Antibody Fv swaps against a Demequina thioredoxin family protein

The antibody covers a mixed surface on a thioredoxin family protein from Demequina: a strand with exposed hydrophobic side chains, the loop that follows it, a partly acidic helical stretch and the edge of a loop near the N-terminus. All structures and binding outcomes here come from computational prediction, and none is measured.

Target sequence, possibly one domain of the protein: MAPRVSLLVRAGCHLCADARALVEQECATADVDWREVDVDAHERLAERFGDEVPVVIVDQQVVGFWRIDPARLRAALQAGPGSVHA

Starting Fv: VH: EVQLVESGGGLVQPGGSLRLSCAASGFTISSYVIHWVRQAPGKGLEWVASIKSSLGVTSYADSVKGRFTISADTSKNTAYLQMNSLRAEDTAVYYCARNGRRKYDSSGYYGSPPLEYWGQGTLVTVSS VL: DIQMTQSPSSLSASVGDRVTITCRASQSIYSDLAWYQQKPGKAPKLLIYSASSLQSGVPSRFSGSRSGTDFTLTISSLQPEDFATYYCQQYAYEHLTFGQGTKVEIK

Predicted complex (target, then binder):
Amino acid sequence: MAPRVSLLVRAGCHLCADARALVEQECATADVDWREVDVDAHERLAERFGDEVPVVIVDQQVVGFWRIDPARLRAALQAGPGSVHA
Amino acid sequence: EVQLVESGGGLVQPGGSLRLSCAASGFTISSYVIHWVRQAPGKGLEWVASIKSSLGVTSYADSVKGRFTISADTSKNTAYLQMNSLRAEDTAVYYCARNGRRKYDSSGYYGSPPLEYWGQGTLVTVSS
Amino acid sequence: DIQMTQSPSSLSASVGDRVTITCRASQSIYSDLAWYQQKPGKAPKLLIYSASSLQSGVPSRFSGSRSGTDFTLTISSLQPEDFATYYCQQYAYEHLTFGQGTKVEIK
Repeated sequence: MAPRVSLLVRAGCHLCADARALVEQECATADVDWREVDVDAHERLAERFGDEVPVVIVDQQVVGFWRIDPARLRAALQAGPGSVHA
Repeated sequence: EVQLVESGGGLVQPGGSLRLSCAASGFTISSYVIHWVRQAPGKGLEWVASIKSSLGVTSYADSVKGRFTISADTSKNTAYLQMNSLRAEDTAVYYCARNGRRKYDSSGYYGSPPLEYWGQGTLVTVSS
Repeated sequence: DIQMTQSPSSLSASVGDRVTITCRASQSIYSDLAWYQQKPGKAPKLLIYSASSLQSGVPSRFSGSRSGTDFTLTISSLQPEDFATYYCQQYAYEHLTFGQGTKVEIK
């Protein structure tokens, strides 16, 4: 199964270390798997997200970028898969 | 040339509503974060709301959450601030602003971009 | 929310003076600190970004520095066009916050 949470990053991204620490902590607390994705491994990701890294995606929805709000991430994790409404 | 032009300000009674517009030219509005920043007469600057429309992300200051809604219409290259349940303390000049492009400093820092471009503002007066 | 404590609230100075304005963040904002100049009836204008980087078109008499959570704007030799109100602003977090401003007046 693909993880519910993706953290999009880029080499040389000074903000990405803080985002990684946050995602690791919040996902561990929620017992949710996550992955780290290098946007430069895929040209489409670099074009779409490169200026906003770090980007946190939960259940295919962008939750935040640059500096991530812990409350916004926590709320998205608590909503559960497939429970996201438009 | 990057330009932001606010409109829609005016006089409104407490509890009333207004919609502000921020018409953008020289760039595509969905490619940037658009902010609303207000300034009460004789007072400092206060951030109100932000939108990154291409990612579907909005954020609001606590003082306006639940009352104000920021949005964007890409076909008109315009951002909006819908202001409901207006109060006297909402009286201010409302600026829209756009972030700059991300820049590195001499240490290679890759941080958030600042508010590089500003409109000239539109006055909202909330009074009986 | 991050509080930005700016000082002084106002100062009087003469042309040619060295002017220093300080801003302290209530927690780390890294170097994600901007300085803006605002003249009466005008929108703010970006002067400094990333704590110490000079925006294009801004005179070199303006400079910024950081020490931890303390930030400084310096005008090395005040010019007539520099009489204005100055604001610091953090942009490290999505709830952007400004200092209360410093009005620089003619002595």

Numbering runs sequentially along each chain and follows no antibody scheme. At the start, CDR-H2 lies over target Phe49, Glu52, Val62 and Phe65, while CDR-H3 surrounds target Trp66 and reaches target His14. CDR-L1 meets target Arg67, and CDR-L3 sits by target Asp69 and Arg72. Each candidate is built on the working design, the best so far, and compared with it.

1. Heavy-chain p.Ile34Met, in CDR-H1, leaves predicted binding about the same. Neither isoleucine nor methionine makes a steady contact with the target, so this exchange of hydrophobic side chains probably matters little to the interface. A backbone hydrogen bond appears between heavy-chain Ser107 and target His14, with no evident benefit. The working design is unchanged.

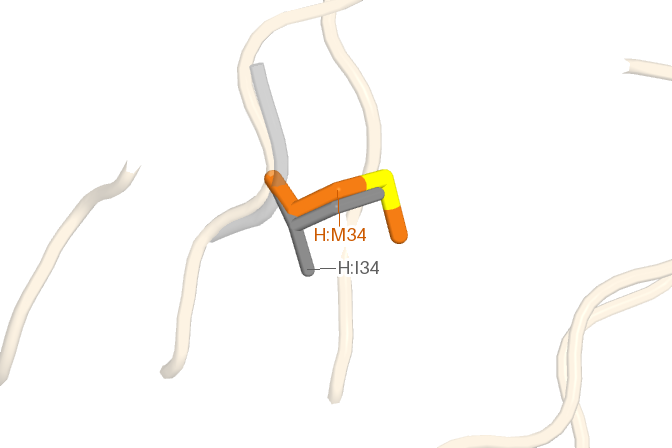
Heavy-chain p.Ile34Met, with no target residue near enough to draw; in close-ups the old side chain is gray, the new one orange and target residues blue. In every panel, a dashed line is a polar contact in that particular model; the text counts only contacts that most of the models share.

2. With heavy-chain p.Ser107Ala, in CDR-H3, the candidate ranks about level with the working design. Serine only grazes target His14, and alanine does the same, which suggests that the hydroxyl contributes little in this pose. Heavy-chain Ser112 stops packing against target Trp66 at no apparent cost. The swap is not kept.

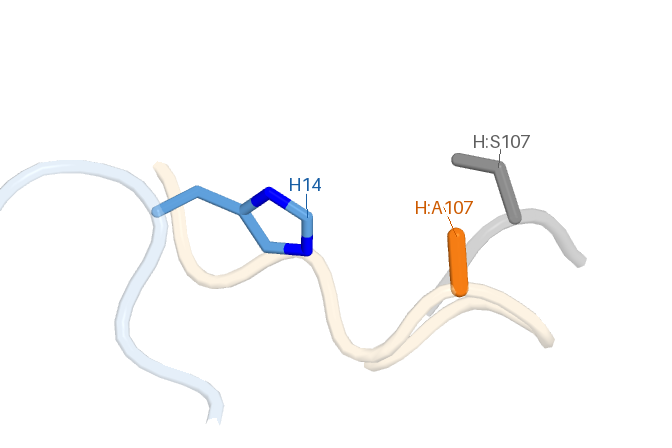
Heavy-chain p.Ser107Ala beside target His14.

3. Heavy-chain p.Lys52Asp and p.Leu55Lys, both in CDR-H2, make a far poorer predicted binder. In the working design, Lys52 forms a salt bridge with target Glu52 and rests against target Phe65, while Leu55 nestles among target Phe49, Glu52, Val62 and Phe65. The candidate has no reliable pose, so its contacts are unknown. Aspartate would face a like charge, and lysine would bring a charge into a largely hydrophobic patch. Either could be responsible, and both are dropped.

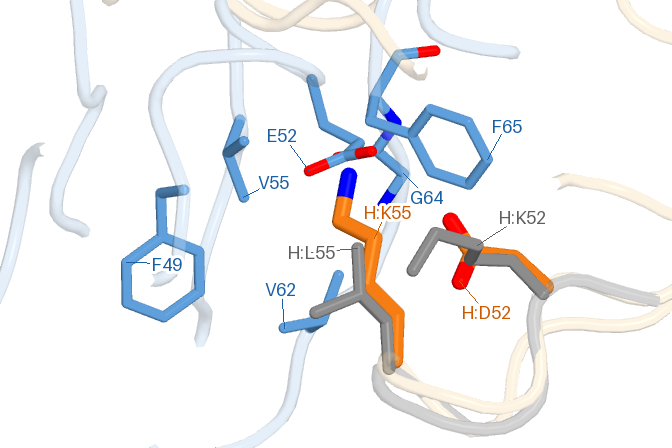
Heavy-chain p.Lys52Asp and p.Leu55Lys overlaid on the earlier pose, near target Phe49, Glu52, Val62 and Phe65.

4. On its own, heavy-chain p.Leu55Val is predicted to weaken binding sharply. The Fv can no longer be placed on the target with confidence. Valine is hydrophobic too, but it is shorter and branches next to the backbone, so it probably cannot fill the space between target Phe49, Val62 and Phe65 as leucine does. Shape seems to count here along with hydrophobicity. Leucine stays.

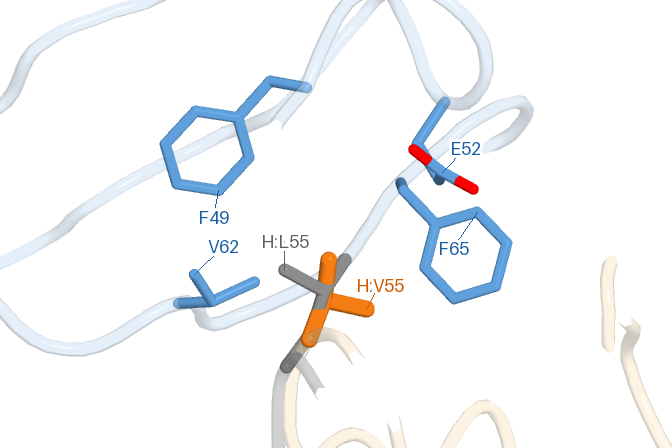
Heavy-chain p.Leu55Val among target Phe49, Glu52, Val62 and Phe65.

5. Light-chain p.Ala92Val and p.Glu94Met, in CDR-L3, are predicted to improve binding greatly. Glu94 has a salt bridge to target Arg72 but also lies close to the like charge of target Asp69. Methionine gives up both and packs against target Phe65. Position 92 only brushes target Arg67 as either alanine or valine. Between the swaps, light-chain Tyr93 settles onto target Ile68, Asp69 and Pro70, while heavy-chain Ser112 loses its packing on target Trp66. Relief of repulsion and added nonpolar contact plausibly outweigh the lost salt bridge, though neither swap is tested alone. Both enter the working design.

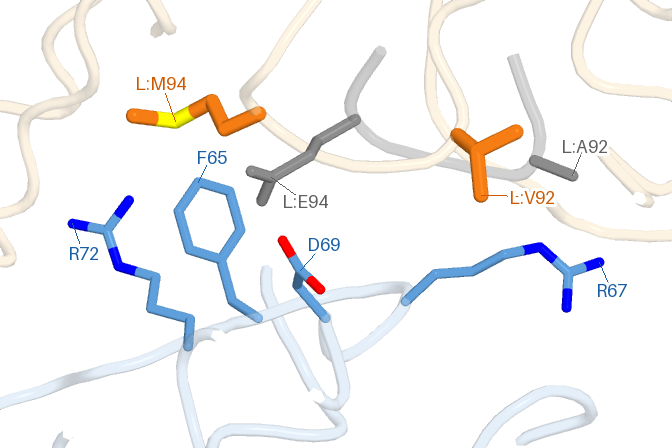
Light-chain p.Ala92Val and p.Glu94Met with target Phe65, Arg67, Asp69 and Arg72.

6. Heavy-chain p.Ser59Thr, in CDR-H2, brings no appreciable change in predicted binding. Both side chains make only glancing contact with target Arg72. Threonine keeps the hydroxyl and adds a methyl group that seems to find nothing to pack against. The working design retains serine.

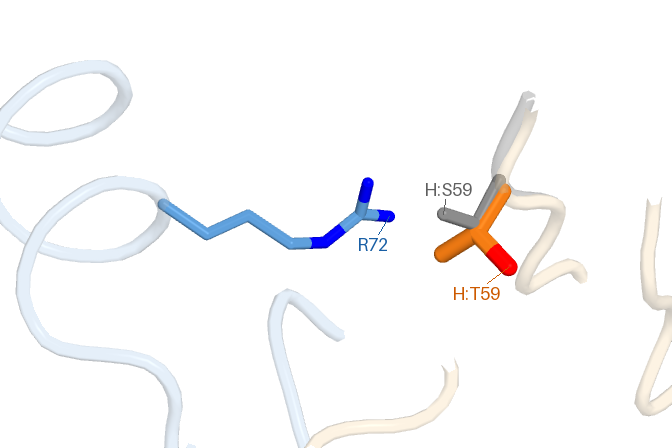
Heavy-chain p.Ser59Thr beside target Arg72.

7. The candidate carrying heavy-chain p.Leu55Asn and p.Tyr110Arg ranks far worse. Asn55 still lies against target Glu52, Val62 and Phe65, but it loses leucine's contact with target Phe49. It hydrogen-bonds to target Glu52, as heavy-chain Ser54 now does too. In CDR-H3, Tyr110 lightly touches target His14 and Leu15, whereas arginine has no steady partner, and heavy-chain Pro113 comes off target Trp66. The new hydrogen bonds may be a poor trade for leucine's hydrophobic fit, but the swap at 110 could share the cost. Neither is carried forward.

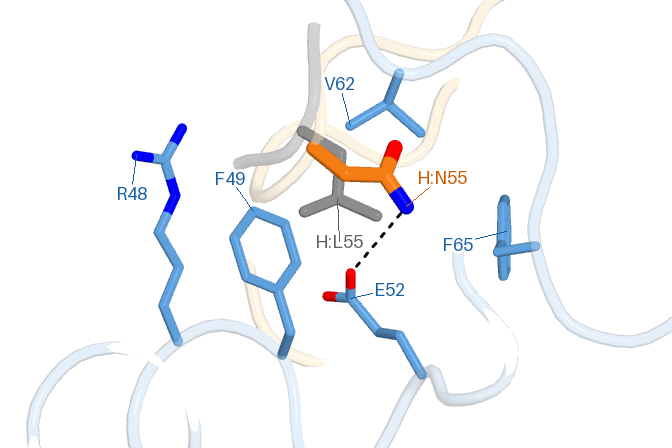
Heavy-chain p.Leu55Asn with target Arg48, Phe49, Glu52, Val62 and Phe65.

8. Together, heavy-chain p.Arg102Leu and light-chain p.Tyr30Arg are predicted to impair binding severely. Arg102, in CDR-H3, hydrogen-bonds to the backbone of target Asp51 and Val53 and lies against target Trp66. Tyr30, in CDR-L1, packs against target Arg67. No dependable pose emerges for the candidate. A leucine side chain cannot donate those hydrogen bonds, and arginine at 30 would put one positive charge beside another. The two effects cannot be separated, and both swaps are discarded.

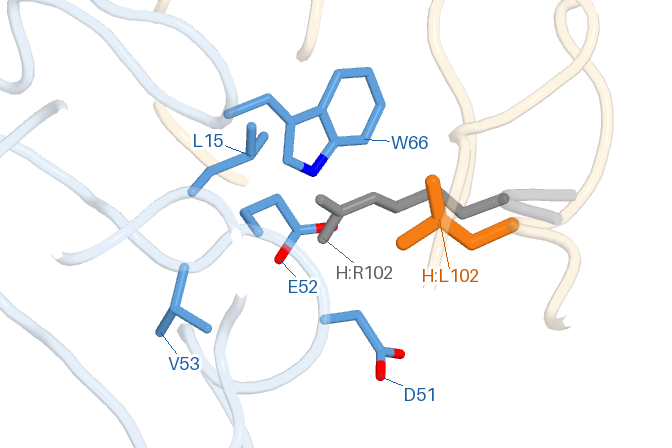
Heavy-chain p.Arg102Leu overlaid on the earlier pose, near target Leu15, Asp51, Glu52, Val53 and Trp66.

9. Heavy-chain p.Tyr109Phe and p.Tyr110Phe, neighbors in CDR-H3, give a poorer predicted binder. Position 109 loses its hydrogen bond to target Arg67 and packs against target Leu15 and Trp66 instead. Position 110 loses its light touch on target His14 and Leu15. Around target Trp66, heavy-chain Ser112 gains contact while heavy-chain Val33 and Pro113 lose it. Removing the hydroxyls appears to let the loop settle in a less favorable arrangement, though which matters more is unresolved. Both tyrosines stay.

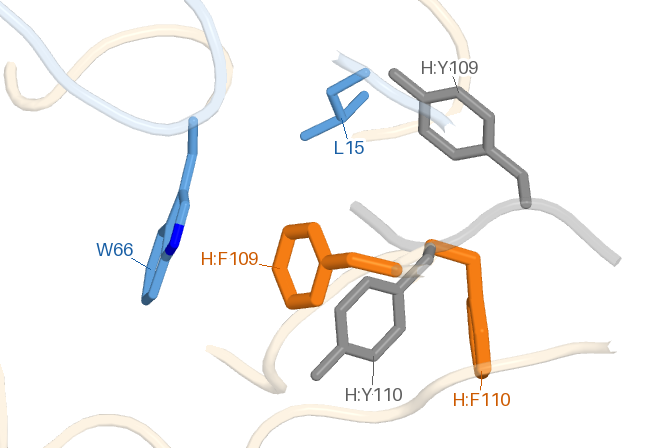
Heavy-chain p.Tyr109Phe and p.Tyr110Phe near target Leu15 and Trp66, with the old binder overlaid on the new pose.

10. Light-chain p.Asp32Tyr, in CDR-L1, is predicted to weaken binding. Aspartate forms a salt bridge with target Arg67, whereas tyrosine only packs against it. Light-chain Tyr91 and Val92 gain backbone hydrogen bonds to that arginine, but light-chain Tyr30 loses its packing there, and heavy-chain Pro113 leaves target Trp66. A small acidic partner seems to suit the arginine better than a bulky neutral ring. The swap is set aside.

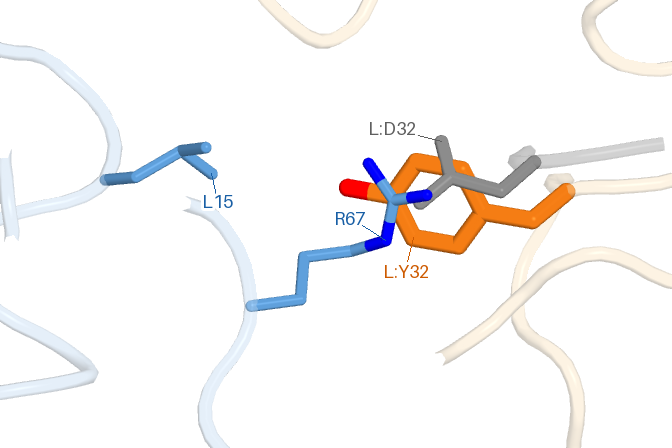
Light-chain p.Asp32Tyr with target Leu15 and Arg67.

11. Heavy-chain p.Asn99Arg, at the base of CDR-H3, yields a better predicted binder. Asparagine hardly reaches target Trp66, while the longer arginine packs against it. Arginine's flat, charged end often pairs well with an indole ring, which may help here. Further along the loop, heavy-chain Ser107 hydrogen-bonds to target His14, heavy-chain Tyr110 packs on the same histidine, and heavy-chain Tyr109 makes a backbone-to-backbone hydrogen bond with target Gly12. The swap joins the working design.

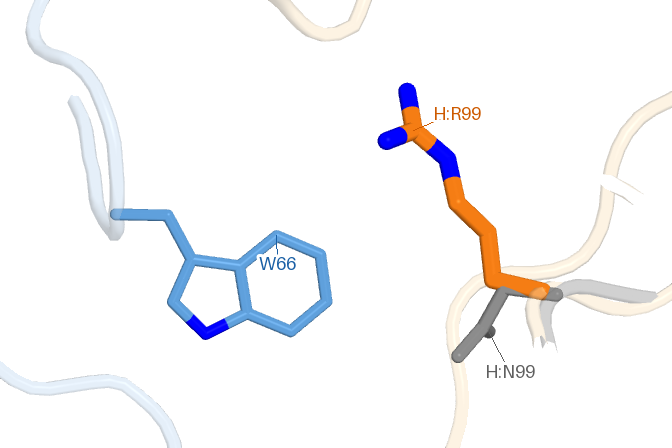
Heavy-chain p.Asn99Arg beside target Trp66.

12. With heavy-chain p.Ser112Glu and light-chain p.Tyr30Lys, the candidate ranks much worse. Ser112, in CDR-H3, skims target Trp66 and Arg67. Glutamate packs on the tryptophan but forms no salt bridge with the arginine. Lys30 lies against target Arg67 as tyrosine does, now with a like charge. The hydrogen bonds from heavy-chain Ser107 to target His14 and from heavy-chain Tyr109 to target Gly12 disappear. Crowding at 112, repulsion at 30 or both may be at work. The working design stands.

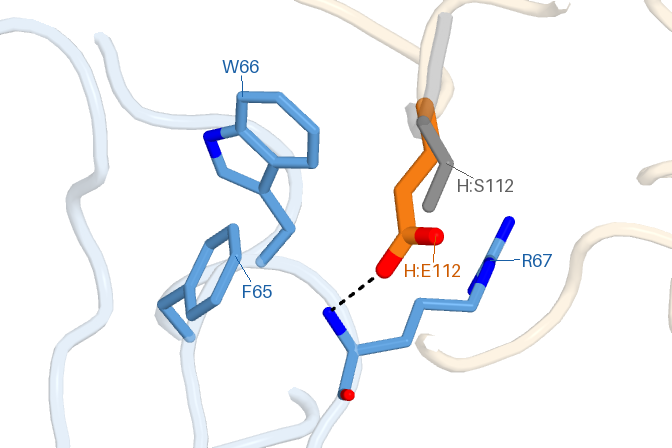
Heavy-chain p.Ser112Glu with target Phe65, Trp66 and Arg67.

13. Heavy-chain p.Gly111Val, in CDR-H3, is predicted to impair binding greatly. Glycine sits just within reach of target Leu15 and Arg67, and valine has no steady contact. Heavy-chain Arg102 loses its hydrogen bond to the backbone of target Val53, heavy-chain Val33 leaves target Trp66, and heavy-chain Val57 leaves target Phe65. New packing of CDR-H3 against target His14, Leu15 and Asp51 does not compensate. Such scattered changes suggest that the loop needs glycine's small size or backbone freedom. Glycine is retained.

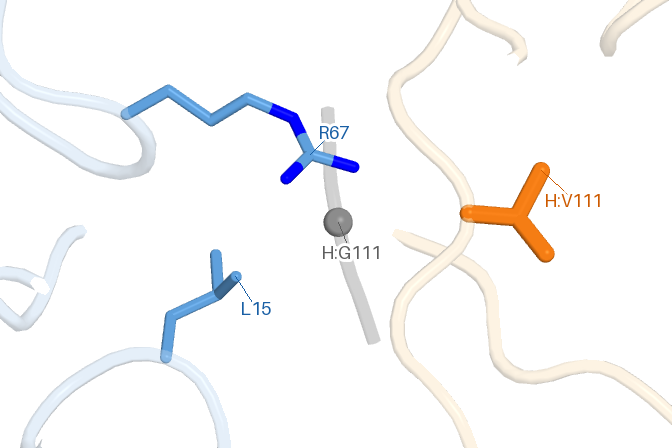
Heavy-chain p.Gly111Val near target Leu15 and Arg67.

14. Heavy-chain p.Thr58Tyr combined with light-chain p.Val92Arg makes a much poorer predicted binder. In the working design, Thr58 in CDR-H2 has a backbone hydrogen bond to target Arg72, and Val92 by now packs against target Arg67. The candidate's placement is too uncertain to read contacts from. Arginine at 92 could repel target Arg67, and the large ring at 58 could disturb CDR-H2, but both explanations are conjecture. Neither swap is kept.

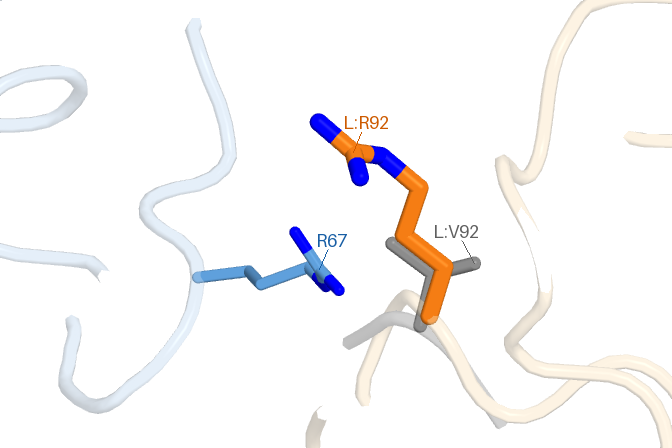
Light-chain p.Val92Arg overlaid on the earlier pose, beside target Arg67.

15. Light-chain p.Tyr30Met and p.Asp32Asn are predicted to weaken binding by a wide margin. Methionine still packs against target Arg67, but the neutral asparagine loses aspartate's salt bridge and scarcely meets the arginine. The pose shifts, and CDR-H3 loses contacts with target Gly12 and His14. The result fits the need for an acid at 32 suggested by candidate 10, although the missing ring at 30 may also contribute. Both swaps are dropped.

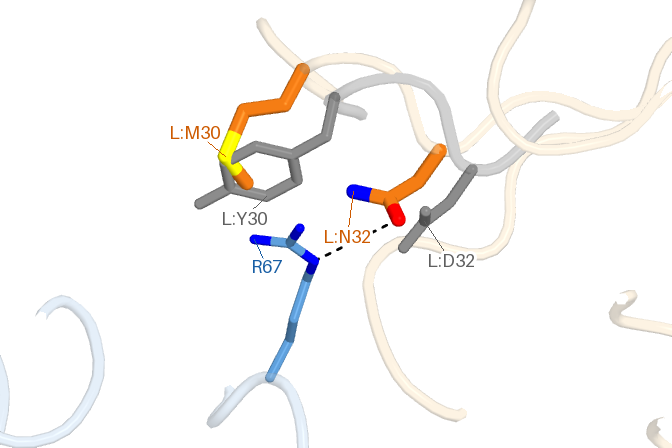
Light-chain p.Tyr30Met and p.Asp32Asn around target Arg67.

16. The candidate with light-chain p.Tyr30Phe alone ranks worse. Phenylalanine packs against target Arg67 just as tyrosine does, and the only contact lost is the backbone hydrogen bond between heavy-chain Tyr109 and target Gly12. The hydroxyl evidently matters to the prediction, but the contacts do not show why. Tyrosine stays in the working design.

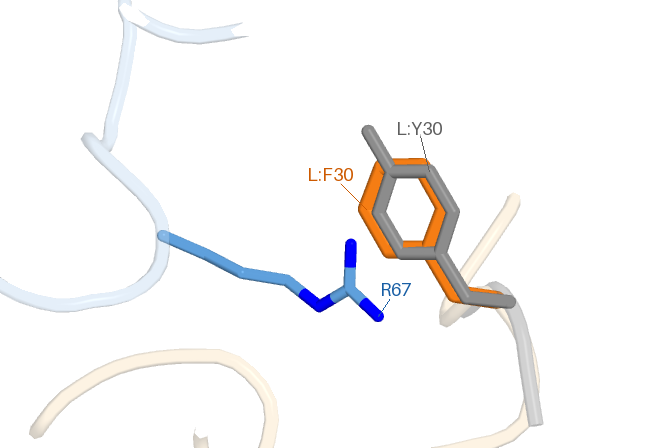
Light-chain p.Tyr30Phe beside target Arg67.

17. Heavy-chain p.Gly108Ser and p.Ser112Gly, both in CDR-H3, are predicted to strengthen binding. Neither new residue does much directly: position 108 loses its faint contact with target Gly12 and His14, and Gly112 only grazes target Trp66. Elsewhere, heavy-chain Tyr104 comes to pack on target Arg10 and Gly12, and heavy-chain Ser54 gains a backbone hydrogen bond to target Arg48. The contacts that heavy-chain Ser107, Tyr109 and Tyr110 gain in candidate 11 are lost. Moving a glycine along the loop probably allows a better-fitting conformation, though the credit belongs to the pair. Both swaps are carried forward.

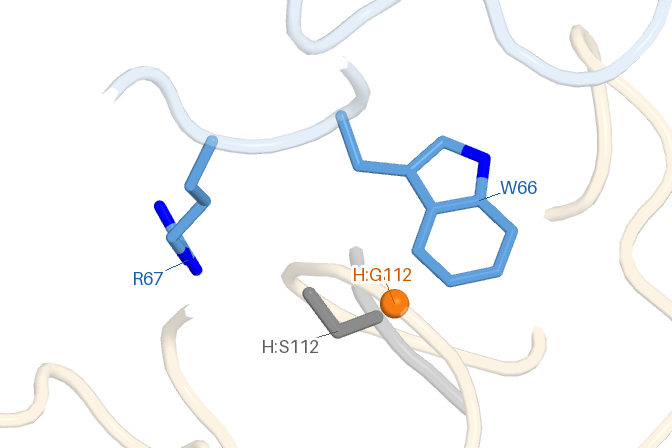
Heavy-chain p.Ser112Gly near target Trp66 and Arg67.

18. Heavy-chain p.Leu55Glu gives a far poorer predicted binder. Glutamate forms a salt bridge with target Arg48 and still lies against target Phe49, Glu52 and Val62. However, it loses target Phe65 and brings its charge close to that of target Glu52. Heavy-chain Lys52 stops packing on that target glutamate, and heavy-chain Tyr110 loses a backbone hydrogen bond to target Arg67, while CDR-H3 adds packing on target Cys13 and His14. As with the other swaps at 55, the likely cost is leucine's close hydrophobic fit, here compounded by repulsion. Leucine stays.

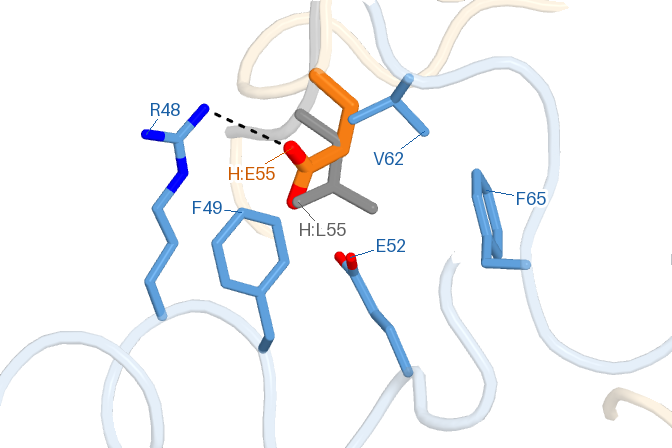
Heavy-chain p.Leu55Glu with target Arg48, Phe49, Glu52, Val62 and Phe65.

The best design overall is candidate 17, which carries heavy-chain p.Asn99Arg, p.Gly108Ser and p.Ser112Gly with light-chain p.Ala92Val and p.Glu94Met. It is a far better predicted binder than the starting Fv, and its interface is modelled with confidence.

Final Fv: VH: EVQLVESGGGLVQPGGSLRLSCAASGFTISSYVIHWVRQAPGKGLEWVASIKSSLGVTSYADSVKGRFTISADTSKNTAYLQMNSLRAEDTAVYYCARRGRRKYDSSSYYGGPPLEYWGQGTLVTVSS VL: DIQMTQSPSSLSASVGDRVTITCRASQSIYSDLAWYQQKPGKAPKLLIYSASSLQSGVPSRFSGSRSGTDFTLTISSLQPEDFATYYCQQYVYMHLTFGQGTKVEIK

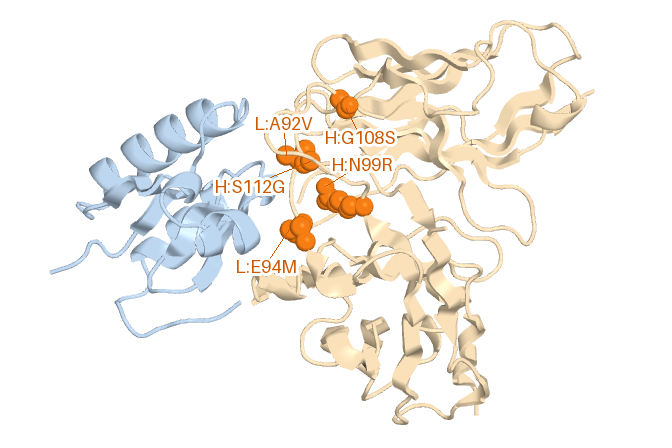
The whole final complex, with the target in pale blue, the binder in pale orange and side chains that differ from the start as orange spheres.

Against this target, the predictions favor close nonpolar packing around target Phe65 and Trp66, bordered by well-matched charges. The patch formed by target Phe49, Val62 and Phe65 prefers leucine at heavy-chain 55, with heavy-chain Val33, heavy-chain Val57 and light-chain Met94 also covering Phe65. Target Trp66 is best served by arginine at heavy-chain 99, alongside heavy-chain Arg102, which also bonds to the target backbone. Target Arg67 favors an acid at light-chain 32 and tyrosine at light-chain 30, with light-chain Tyr93 packing along the same target loop. Heavy-chain Lys52 supplies the opposite charge for target Glu52, though it and Arg102 are only tested in paired swaps. In CDR-H3, the favored designs keep glycine at 111, a very small residue at 112 and tyrosines at 109 and 110.

The predictions argue against a shorter, polar or charged residue at heavy-chain 55, a branched side chain at heavy-chain 111 and loss of the acid at light-chain 32. Less firmly, they discourage positive charge beside target Arg67 and negative charge beside target Glu52 or Asp69. A new hydrogen bond or salt bridge is not expected to help if it costs the packing around it.